The target was a DNA-binding response regulator of the NarL/FixJ family from Actinoplanes, possibly a single domain of the full protein. Its binding site was a largely helical surface where arginines bordered a hydrophobic patch.

Target sequence: MPASGTSDRPRLTPREHAILELLAQGFTARAMARRLGVAPATVSKHLQNVYRKLGTSDRLVTVLTAQRLRILP

The binder was an antibody Fv, and its starting sequence was: VH: EVKLEESGGGLVQPGGSMKLSCAASGFSFGYFKMDWVRQSPEKGLEWVAEIKSKAKNYATNYAESVKGRFTISRDDSRSVVYLQMNNLKPEDTGIYYCTGILLVYWGQGTTLTVSS VL: DIVLTQSPASLAVSLGQRATISCRASESVYKDGDDLLNWFQQKAGQPPKFLIYAASNLFSGVPARFSGSGSGTDFSLIIHPVEEDDTAVYFCQQEAKIPWTFGGGTKLEIK

This is the structural model for those sequences.
């Protein structure tokens, strides 16, 4: 899909991208926190940012949106 | 697709040394802890060592049976994990797996045989 | 060290039936709000495959016929209905206390 100015990918930080990778695998927030070695509140903050940047509020839609935008494979 | 590929195994005499490598791809390697796990018929699956992410200052932990002989390390720029194994014993014989994201992903393993 | 004891060591189950595999921990694996007990499947000639985490959460891509239950020290992996593809050795593993330890494995065969 050719990019236009209106379909450009949101820019996730590397940490937000790592969070999105775990979200795609269906991990709970506590499980994500353990795998990243951070507090659950930190995971929640990054998830809120990912949802905001992708314009979503649901895991499935978020993962599908990220795949459509080629942020995830 | 997450991929982990171990290399460096082989035959070595007791008291010898060997270094294993694990090339990783398909995930944000630098944000996750990496582990080595080995498997033998006698002892089953046995955790060997872990190395934490840069955010945790690359802290390491080892199984008691390998402390002082094995050293785990990583190179985040190359997405590689290493296991330096010194003073090898027959009890170290087994398949060595590289694992990632708290044992979620596993390589195919590389076989170490410590025998005369 | 937390010792994980699996039973039975092996079982044979008919196609379509239920397989139940037990894992008992020598001390509680409850930590930080979860029972930190995972399950793995290993087929001959392959590495272990991650199935279930935190006692009962199914990992992505694992068939729904797999389920996990239990808390504290007593856990079960349940496969229902059993299919041909389920022939494997199954391991429990804990992440509550270093060193991370595994059960001895349970071999499942299809009659």
């Amino acid at each position: 899909m050719p990019a236009s100015g209106t379909s450009d990918r949101p820019r996730l930080t590397p940490r937000e991208h790592a969070i999105l990778e775990l979200l795609a695998q269906g991990f709970t927030a506590r499980a994500m926190a353990r795998r990243l070695g951070v507090a659950p509140a930190t995971v929640s903050k990054h998830l809120q940012n990912v949802y905001r940047k992708l314009g979503t509020s649901d895991r499935l839609v978020t993962v599908l949106t990220a795949q459509r935008l080629r942020i995830l494979p | 697709e997450v991929k982990l590929e171990e290399s460096g195994g082989g035959l070595v005499q007791p008291g010898g040394s060997m270094k294993l490598s694990c090339a990783a791809s398909g995930f944000s390697f630098g944000y996750f802890k990496m582990d080595w796990v080995r498997q033998s018929p006698e002892k089953g699956l046995e955790w060997v060592a872990e190395i934490k992410s840069k955010a945790k200052n690359y802290a390491t932990n080892y199984a008691e049976s390998v402390k002082g002989r094995f050293t785990i390390s990583r190179d985040d720029s190359r997405s590689v994990v290493y296991l330096q194994m010194n003073n090898l014993k027959p009890e170290d014989t087994g398949i060595y797996y590289c694992t990632g994201i708290l044992l979620v992903y596993w390589g195919q393993g590389t076989t170490l045989t410590v025998s005369s | 060290d937390i010792v994980l004891t699996q039973s039975p060591a092996s079982l044979a189950v008919s196609l379509g039936q239920r397989a139940t595999i037990s894992c008992r921990a020598s001390e509680s694996v409850y930590k930080d709000g979860d029972d930190l007990l995972n399950w793995f499947q290993q087929k001959a000639g392959q590495p272990p495959k991650f199935l279930i985490y935190a006692a009962s959460n199914l990992f992505s891509g694992v068939p729904a016929r797999f389920s996990g239950s239990g808390s504290g020290t007593d856990f079960s992996l349940i496969i229902h209905p059993v299919e041909e593809d389920d022939t494997a050795v199954y391991f429990c593993q804990q992440e509550a206390k270093i060193p991370w330890t595994f059960g001895g494995g349970t071999k499942l065969e299809i009659k």

All structures and outcomes here came from computation, not from measurements of binding. Binder residues are marked HC (heavy chain) or LC (light chain), and unmarked residues belong to the target. Numbering runs sequentially along each chain rather than following an antibody scheme.

At the start, HC CDR-H1 lay against Pro14, Arg15, Ala18 and Glu21, with HC Phe32 also reaching Leu22, Arg35 and Leu36. HC CDR-H3 met Gln25, Phe27 and Arg35. The LC covered Gln25 through Thr28 and offered acidic side chains to Arg30, Arg34 and Arg35.

In step 1, LC Leu36→Asp + LC Asn57→Ser, predicted binding deteriorated sharply relative to the starting design. LC Leu36 in CDR-L1 had packed against Arg34, while LC Asn57 only grazed Thr28. The variant had no reliable pose. Aspartate complements arginine's charge, but may have been a poor substitute for a nonpolar contact with its long side chain.

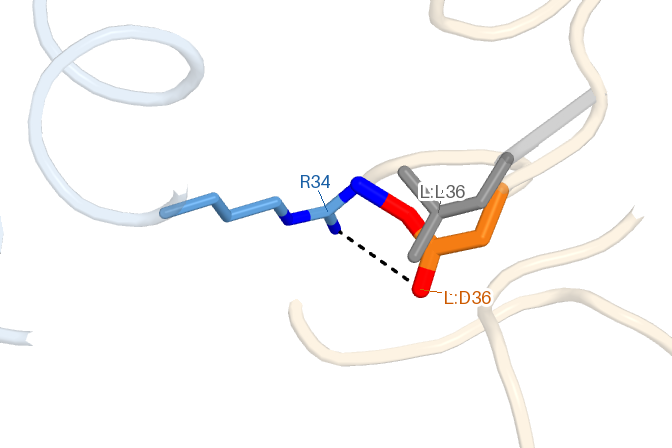
LC Leu36→Asp is shown beside Arg34, with the old side chain gray, the new one orange and target residues blue. Dashes in these pictures mark polar contacts in a single prediction; some don't hold up in repeat predictions, and the text doesn't count them.

The step 2 mutant, LC Asp34→Tyr + LC Phe59→Arg + LC Ser60→Leu, was expected to bind far less avidly than the starting design. LC Asp34 had formed salt bridges with Arg30 and Arg34, and both CDR-L2 residues had rested on Gln25, with LC Phe59 also touching Phe27. No dependable pose emerged. Removing an acid and adding a base plausibly suited this arginine-rich surface poorly.

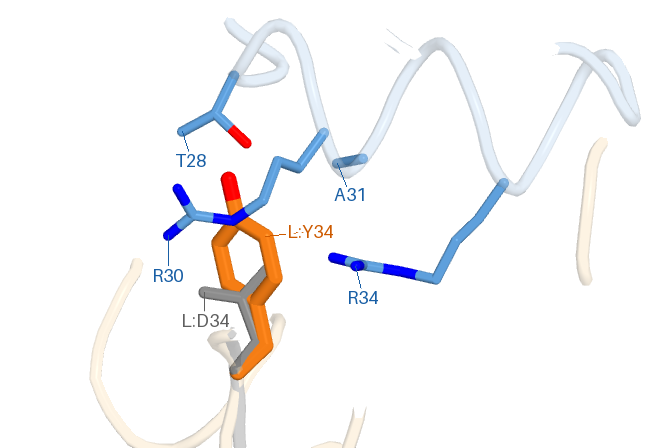
LC Asp34→Tyr is overlaid on the earlier pose with Thr28, Arg30, Ala31 and Arg34.

With HC Ser28→Ala + LC Asp34→Asn introduced in step 3, the target was predicted to find the binder a much looser partner. Alanine lacked the hydroxyl with which HC Ser28 had hydrogen-bonded to Glu21, and asparagine kept the size of LC Asp34 without its charge. The variant could not be placed with confidence, and either loss might have been responsible.

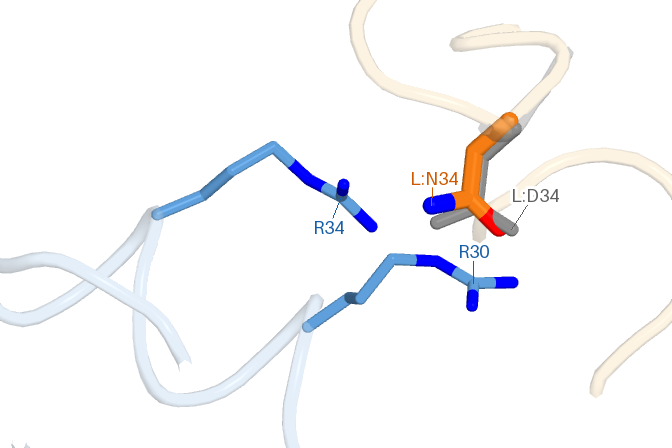
LC Asp34→Asn is superposed on the earlier pose beside Arg30 and Arg34.

In the step 4 variant, HC Tyr105→Phe + LC Asp34→Asn, the modelled hold on the target was much weaker. Phenylalanine removed the hydroxyl of HC Tyr105, which had hydrogen-bonded to Gln25, and the pose was again uncertain. The shared loss with step 3 cast suspicion on neutralizing LC Asp34, although that swap was not tested alone.

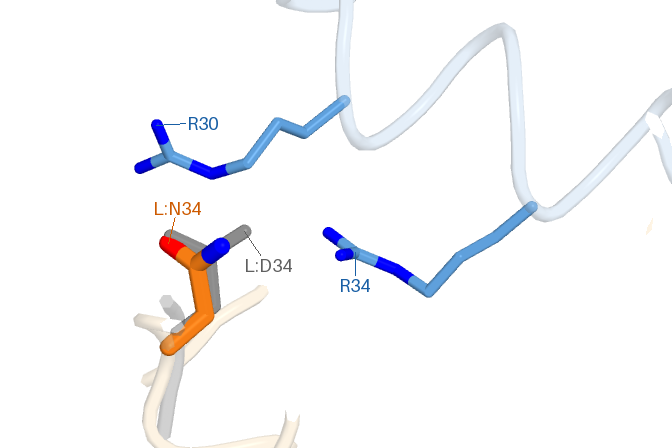
LC Asp34→Asn is drawn on the earlier pose with Arg30 and Arg34.

Step 5 assessed HC Ser28→Gln + HC Leu102→Trp + LC Leu36→Trp, which was computed to bind far less strongly than the starting design. The leucines had packed against Arg35 and Arg34, respectively, and HC Ser28 had sat against Ala18 and Glu21. Every replacement was larger, so crowding might explain why no credible pose was found.

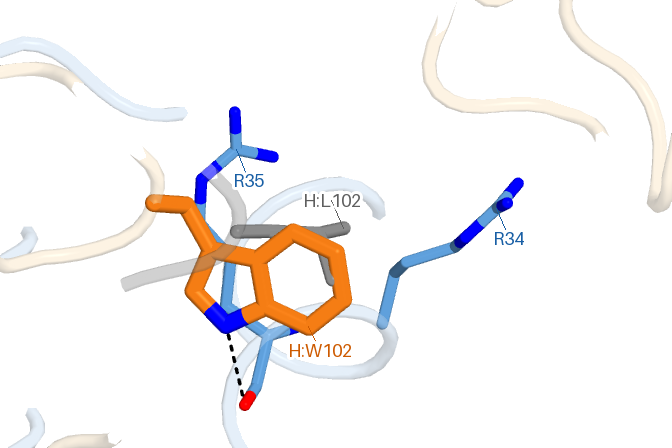
HC Leu102→Trp is shown with Arg34 and Arg35.

Versus the starting design, HC Phe27→Thr in step 6 was predicted to bind far worse. This CDR-H1 residue had scarcely reached Glu21, and threonine gained a hydrogen bond to it, but the backbone hydrogen bond from HC Ile101 to Arg35 disappeared. The aromatic ring may have supported the binder's own loops, a role that the new polar contact could not replace.

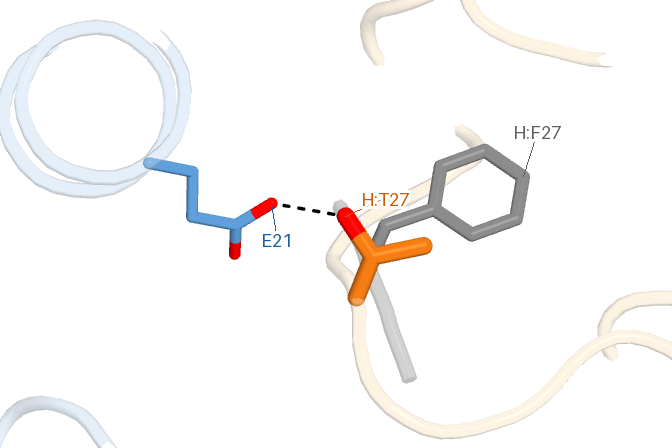
HC Phe27→Thr is shown next to Glu21.

For the step 7 variant, HC Ile101→Glu + LC Asp34→Tyr + LC Tyr53→His, computed binding fell steeply. HC Ile101 had packed on Arg35. LC Tyr53, a framework residue, had hydrogen-bonded to the backbone of Gly26 and Thr28 while lying against Phe27 and Ala31. No trustworthy pose remained, so a new acid near Arg35 apparently could not offset the shorter ring and the removal of LC Asp34.

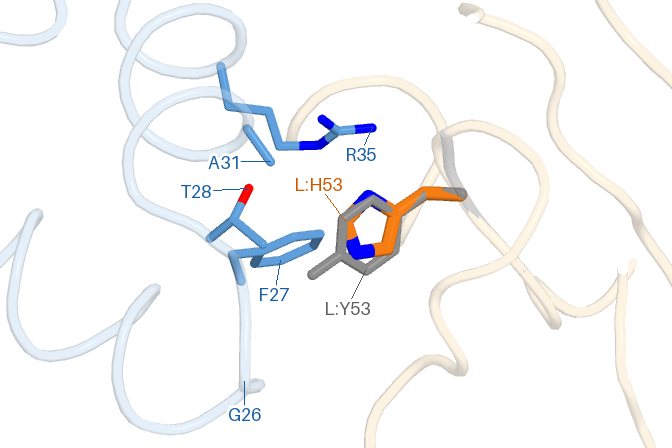
LC Tyr53→His is laid onto the earlier pose with Gly26, Phe27, Thr28, Ala31 and Arg35.

The step 8 mutant, HC Tyr105→Gly + LC Tyr53→Arg + LC Phe59→Trp, was expected to bind much less avidly than the starting design. All the original rings had contacted the stretch from Gln25 to Thr28. Deleting one, making another cationic and enlarging the last probably disrupted that fit, though without a secure pose the effects could not be separated.

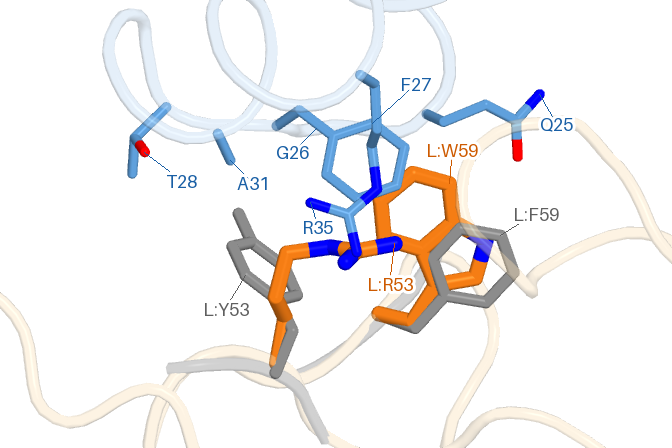
LC Tyr53→Arg + LC Phe59→Trp is overlaid on the earlier pose with Gln25, Gly26, Phe27, Thr28, Ala31 and Arg35.

Once HC Tyr31→Ser + LC Asp32→Gly + LC Tyr53→Ile was introduced in step 9, the binder became a far looser partner in the prediction. HC Tyr31 had covered Pro14, Arg15 and Ala18, and LC Asp32 had brushed Arg30 and Arg34; neither replacement kept a steady contact. The binder adopted a different pose, with LC Ile53 against Gln67 and Arg68, suggesting that the tyrosines had helped set its orientation.

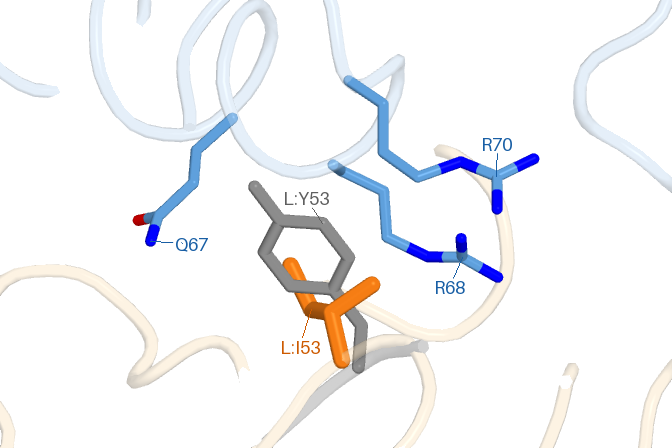
LC Tyr53→Ile is shown near Gln67, Arg68 and Arg70, with the old binder laid onto the new pose.

In the step 10 variant, HC Lys56→His, the predicted hold on the target was stronger than that of the starting design. Like the lysine, this CDR-H2 histidine packed on Gly37 and hydrogen-bonded to its backbone, so the contacts did not explain the gain. Less positive charge near a basic target may have helped. The variant became the best design so far.

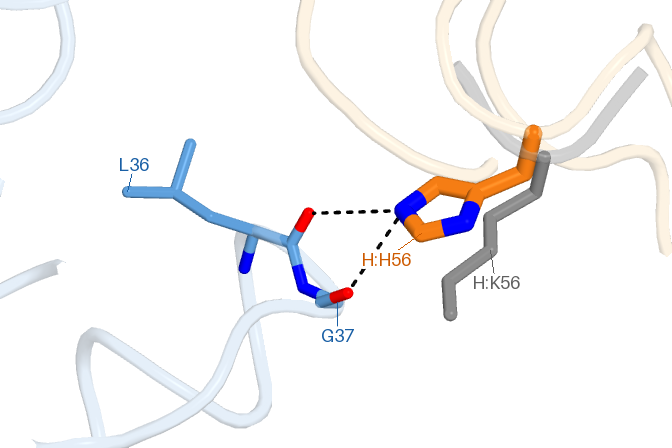
HC Lys56→His is shown with Leu36 and Gly37.

Step 11 assessed LC Leu36→Ile + LC Phe59→Trp, which was modelled as binding far less strongly than the best design so far. Isoleucine still packed on Arg34, and tryptophan retained Phe27 but lost Gln25. These modest changes did not readily account for so large a drop, though altered branching or added bulk may have strained the fit.

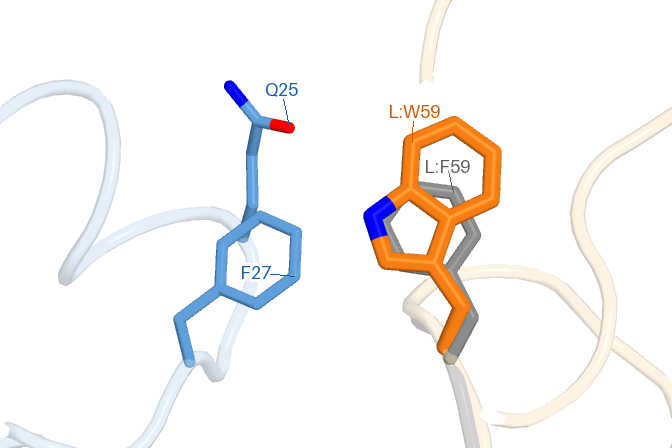
LC Phe59→Trp is shown with Gln25 and Phe27.

Versus the best design so far, HC Ile101→Gly in step 12 was predicted to bind worse. Glycine kept the backbone hydrogen bond to Arg35 but lost the packing against it, while LC Ser60 gained a backbone hydrogen bond with Gln25. This isolated swap suggested that the isoleucine side chain itself contributed, by covering Arg35 or by steadying CDR-H3.

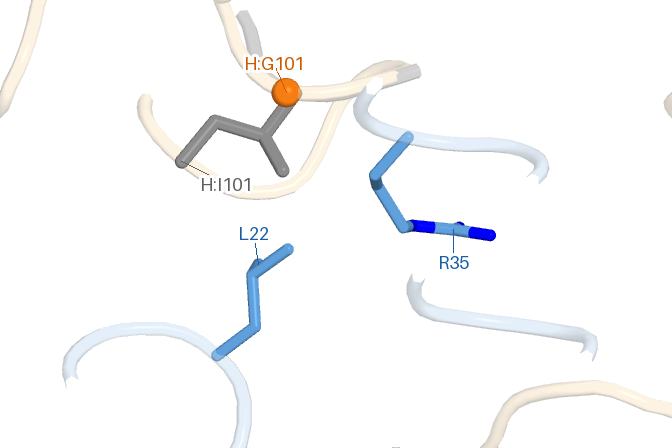
HC Ile101→Gly is shown with Leu22 and Arg35.

For the step 13 variant, HC Ala55→Ser + HC Leu102→Met + LC Phe59→Leu, predicted binding improved on the best design so far. Methionine preserved the packing on Arg34 and Arg35 and added a backbone hydrogen bond to Arg35, perhaps helped by its flexibility. HC Ser55, like the alanine, only skimmed Arg15. LC Leu59 kept Phe27 but released Gln25, which formed a backbone hydrogen bond with LC Ser60, and LC Phe50 lost contact with Phe27. No single swap could be credited, and all were carried forward.

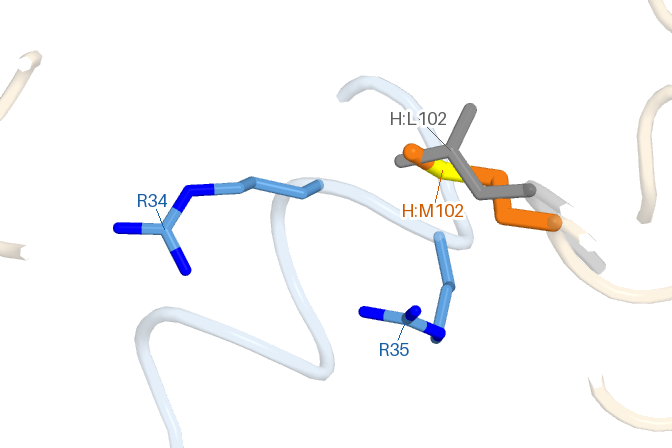
HC Leu102→Met is shown with Arg34 and Arg35.

The step 14 mutant, HC Val104→Gln + LC Asp34→Gly, was expected to bind far less avidly than the best design so far. Glutamine traded packing on Phe27 for a hydrogen bond to Gln25. Glycine gave up the salt bridges to Arg30 and Arg34, and HC Ile101 lost its backbone bond to Arg35. LC Asp32 and LC Glu95 picked up Arg34, and LC Ser60 bonded to the Ala24 backbone, but these gains apparently did not compensate.

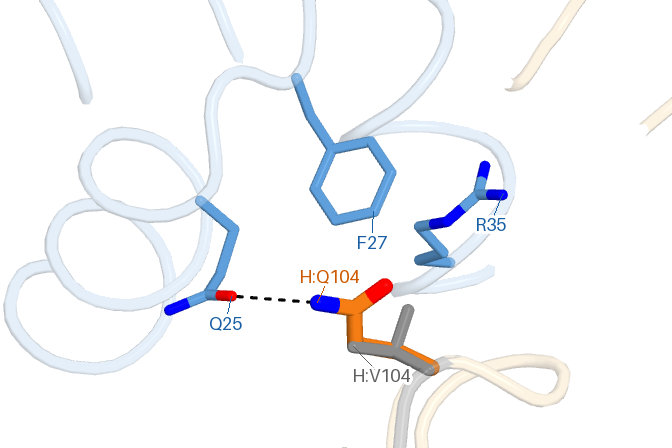
HC Val104→Gln is shown with Gln25, Phe27 and Arg35.

With HC Tyr31→Glu + HC Lys33→Gln introduced in step 15, the target was predicted to find the binder a tighter partner than the best design so far. Glutamate kept the packing on Pro14 and Ala18 and replaced that on Arg15 with a salt bridge, whereas serine in step 9 had held none of these. HC position 33 had no steady target contact before or after, but shed a positive charge. Both swaps plausibly improved charge complementarity, and they were retained together.

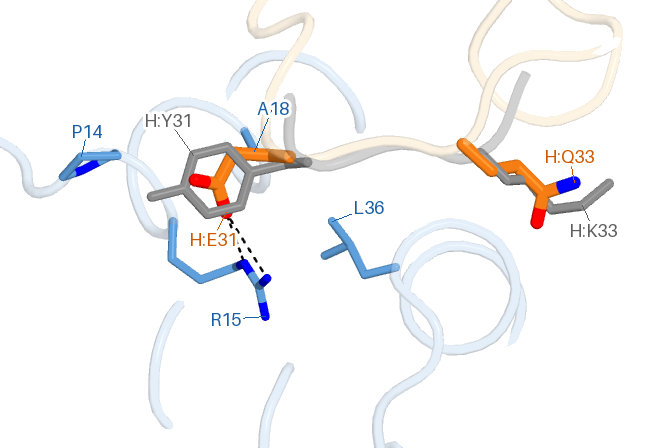
HC Tyr31→Glu + HC Lys33→Gln is shown with Pro14, Arg15, Ala18 and Leu36.

In the step 16 variant, HC Val104→Phe + LC Gly33→Gln + LC Asn38→Phe, the computed hold was much weaker than that of the best design so far. HC Val104 had packed on Phe27, while LC Gly33 and LC Asn38 had lightly touched Arg30 and Arg35, respectively. No convincing pose was obtained, possibly because the larger side chains did not fit.

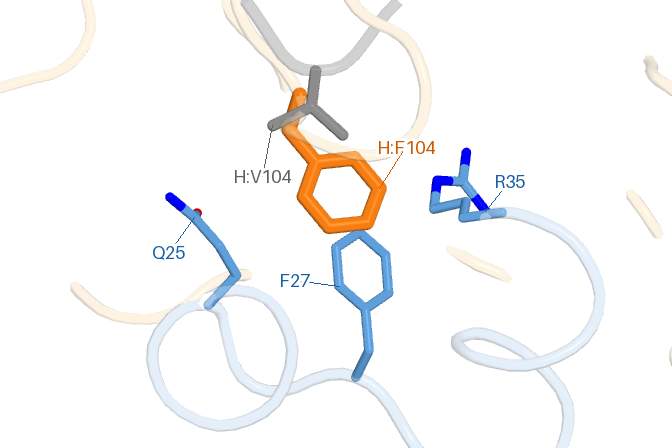
HC Val104→Phe is superposed on the earlier pose with Gln25, Phe27 and Arg35.

The best design overall came from step 15 and was predicted to bind far better than the start. It carried HC Tyr31→Glu + HC Lys33→Gln + HC Ala55→Ser + HC Lys56→His + HC Leu102→Met + LC Phe59→Leu.

Final sequence: VH: EVKLEESGGGLVQPGGSMKLSCAASGFSFGEFQMDWVRQSPEKGLEWVAEIKSKSHNYATNYAESVKGRFTISRDDSRSVVYLQMNNLKPEDTGIYYCTGIMLVYWGQGTTLTVSS VL: DIVLTQSPASLAVSLGQRATISCRASESVYKDGDDLLNWFQQKAGQPPKFLIYAASNLLSGVPARFSGSGSGTDFSLIIHPVEEDDTAVYFCQQEAKIPWTFGGGTKLEIK

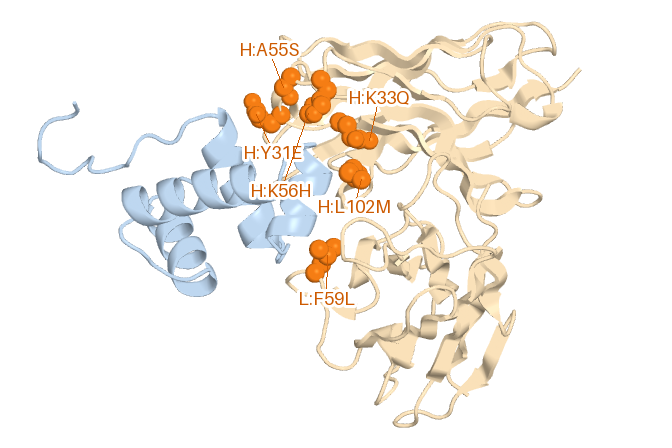
The whole final complex is shown with the target pale blue, the binder pale orange and side chains that differ from the start as orange spheres.

Overall, the predictions favored a binder that met the target's arginines with both acids and aliphatic packing. HC Glu31 paired with Arg15, LC Asp34 with Arg30 and Arg34, and LC Glu95 with Arg34 and Arg35. LC Leu36 lay against Arg34, while HC Ile101 and HC Met102 held Arg35 through packing and backbone hydrogen bonds. The hydrophobic patch took HC Phe32 over Ala18, Leu22 and Leu36, and the compact HC Val104 and LC Leu59 on Phe27. Hydrogen bonds came from HC Ser28 to Glu21, HC Tyr105 and LC Ser60 to Gln25, HC His56 to Gly37, and LC Tyr53 to the backbone of Gly26 and Thr28.

The single swaps favored histidine over lysine at HC position 56 and argued for keeping HC Phe27 and HC Ile101. Less directly, because the swaps came in groups, the predictions argued against replacing LC Asp34, LC Leu36 or LC Tyr53, adding positive charge, or placing bulkier rings against Phe27, Arg34 and Arg35.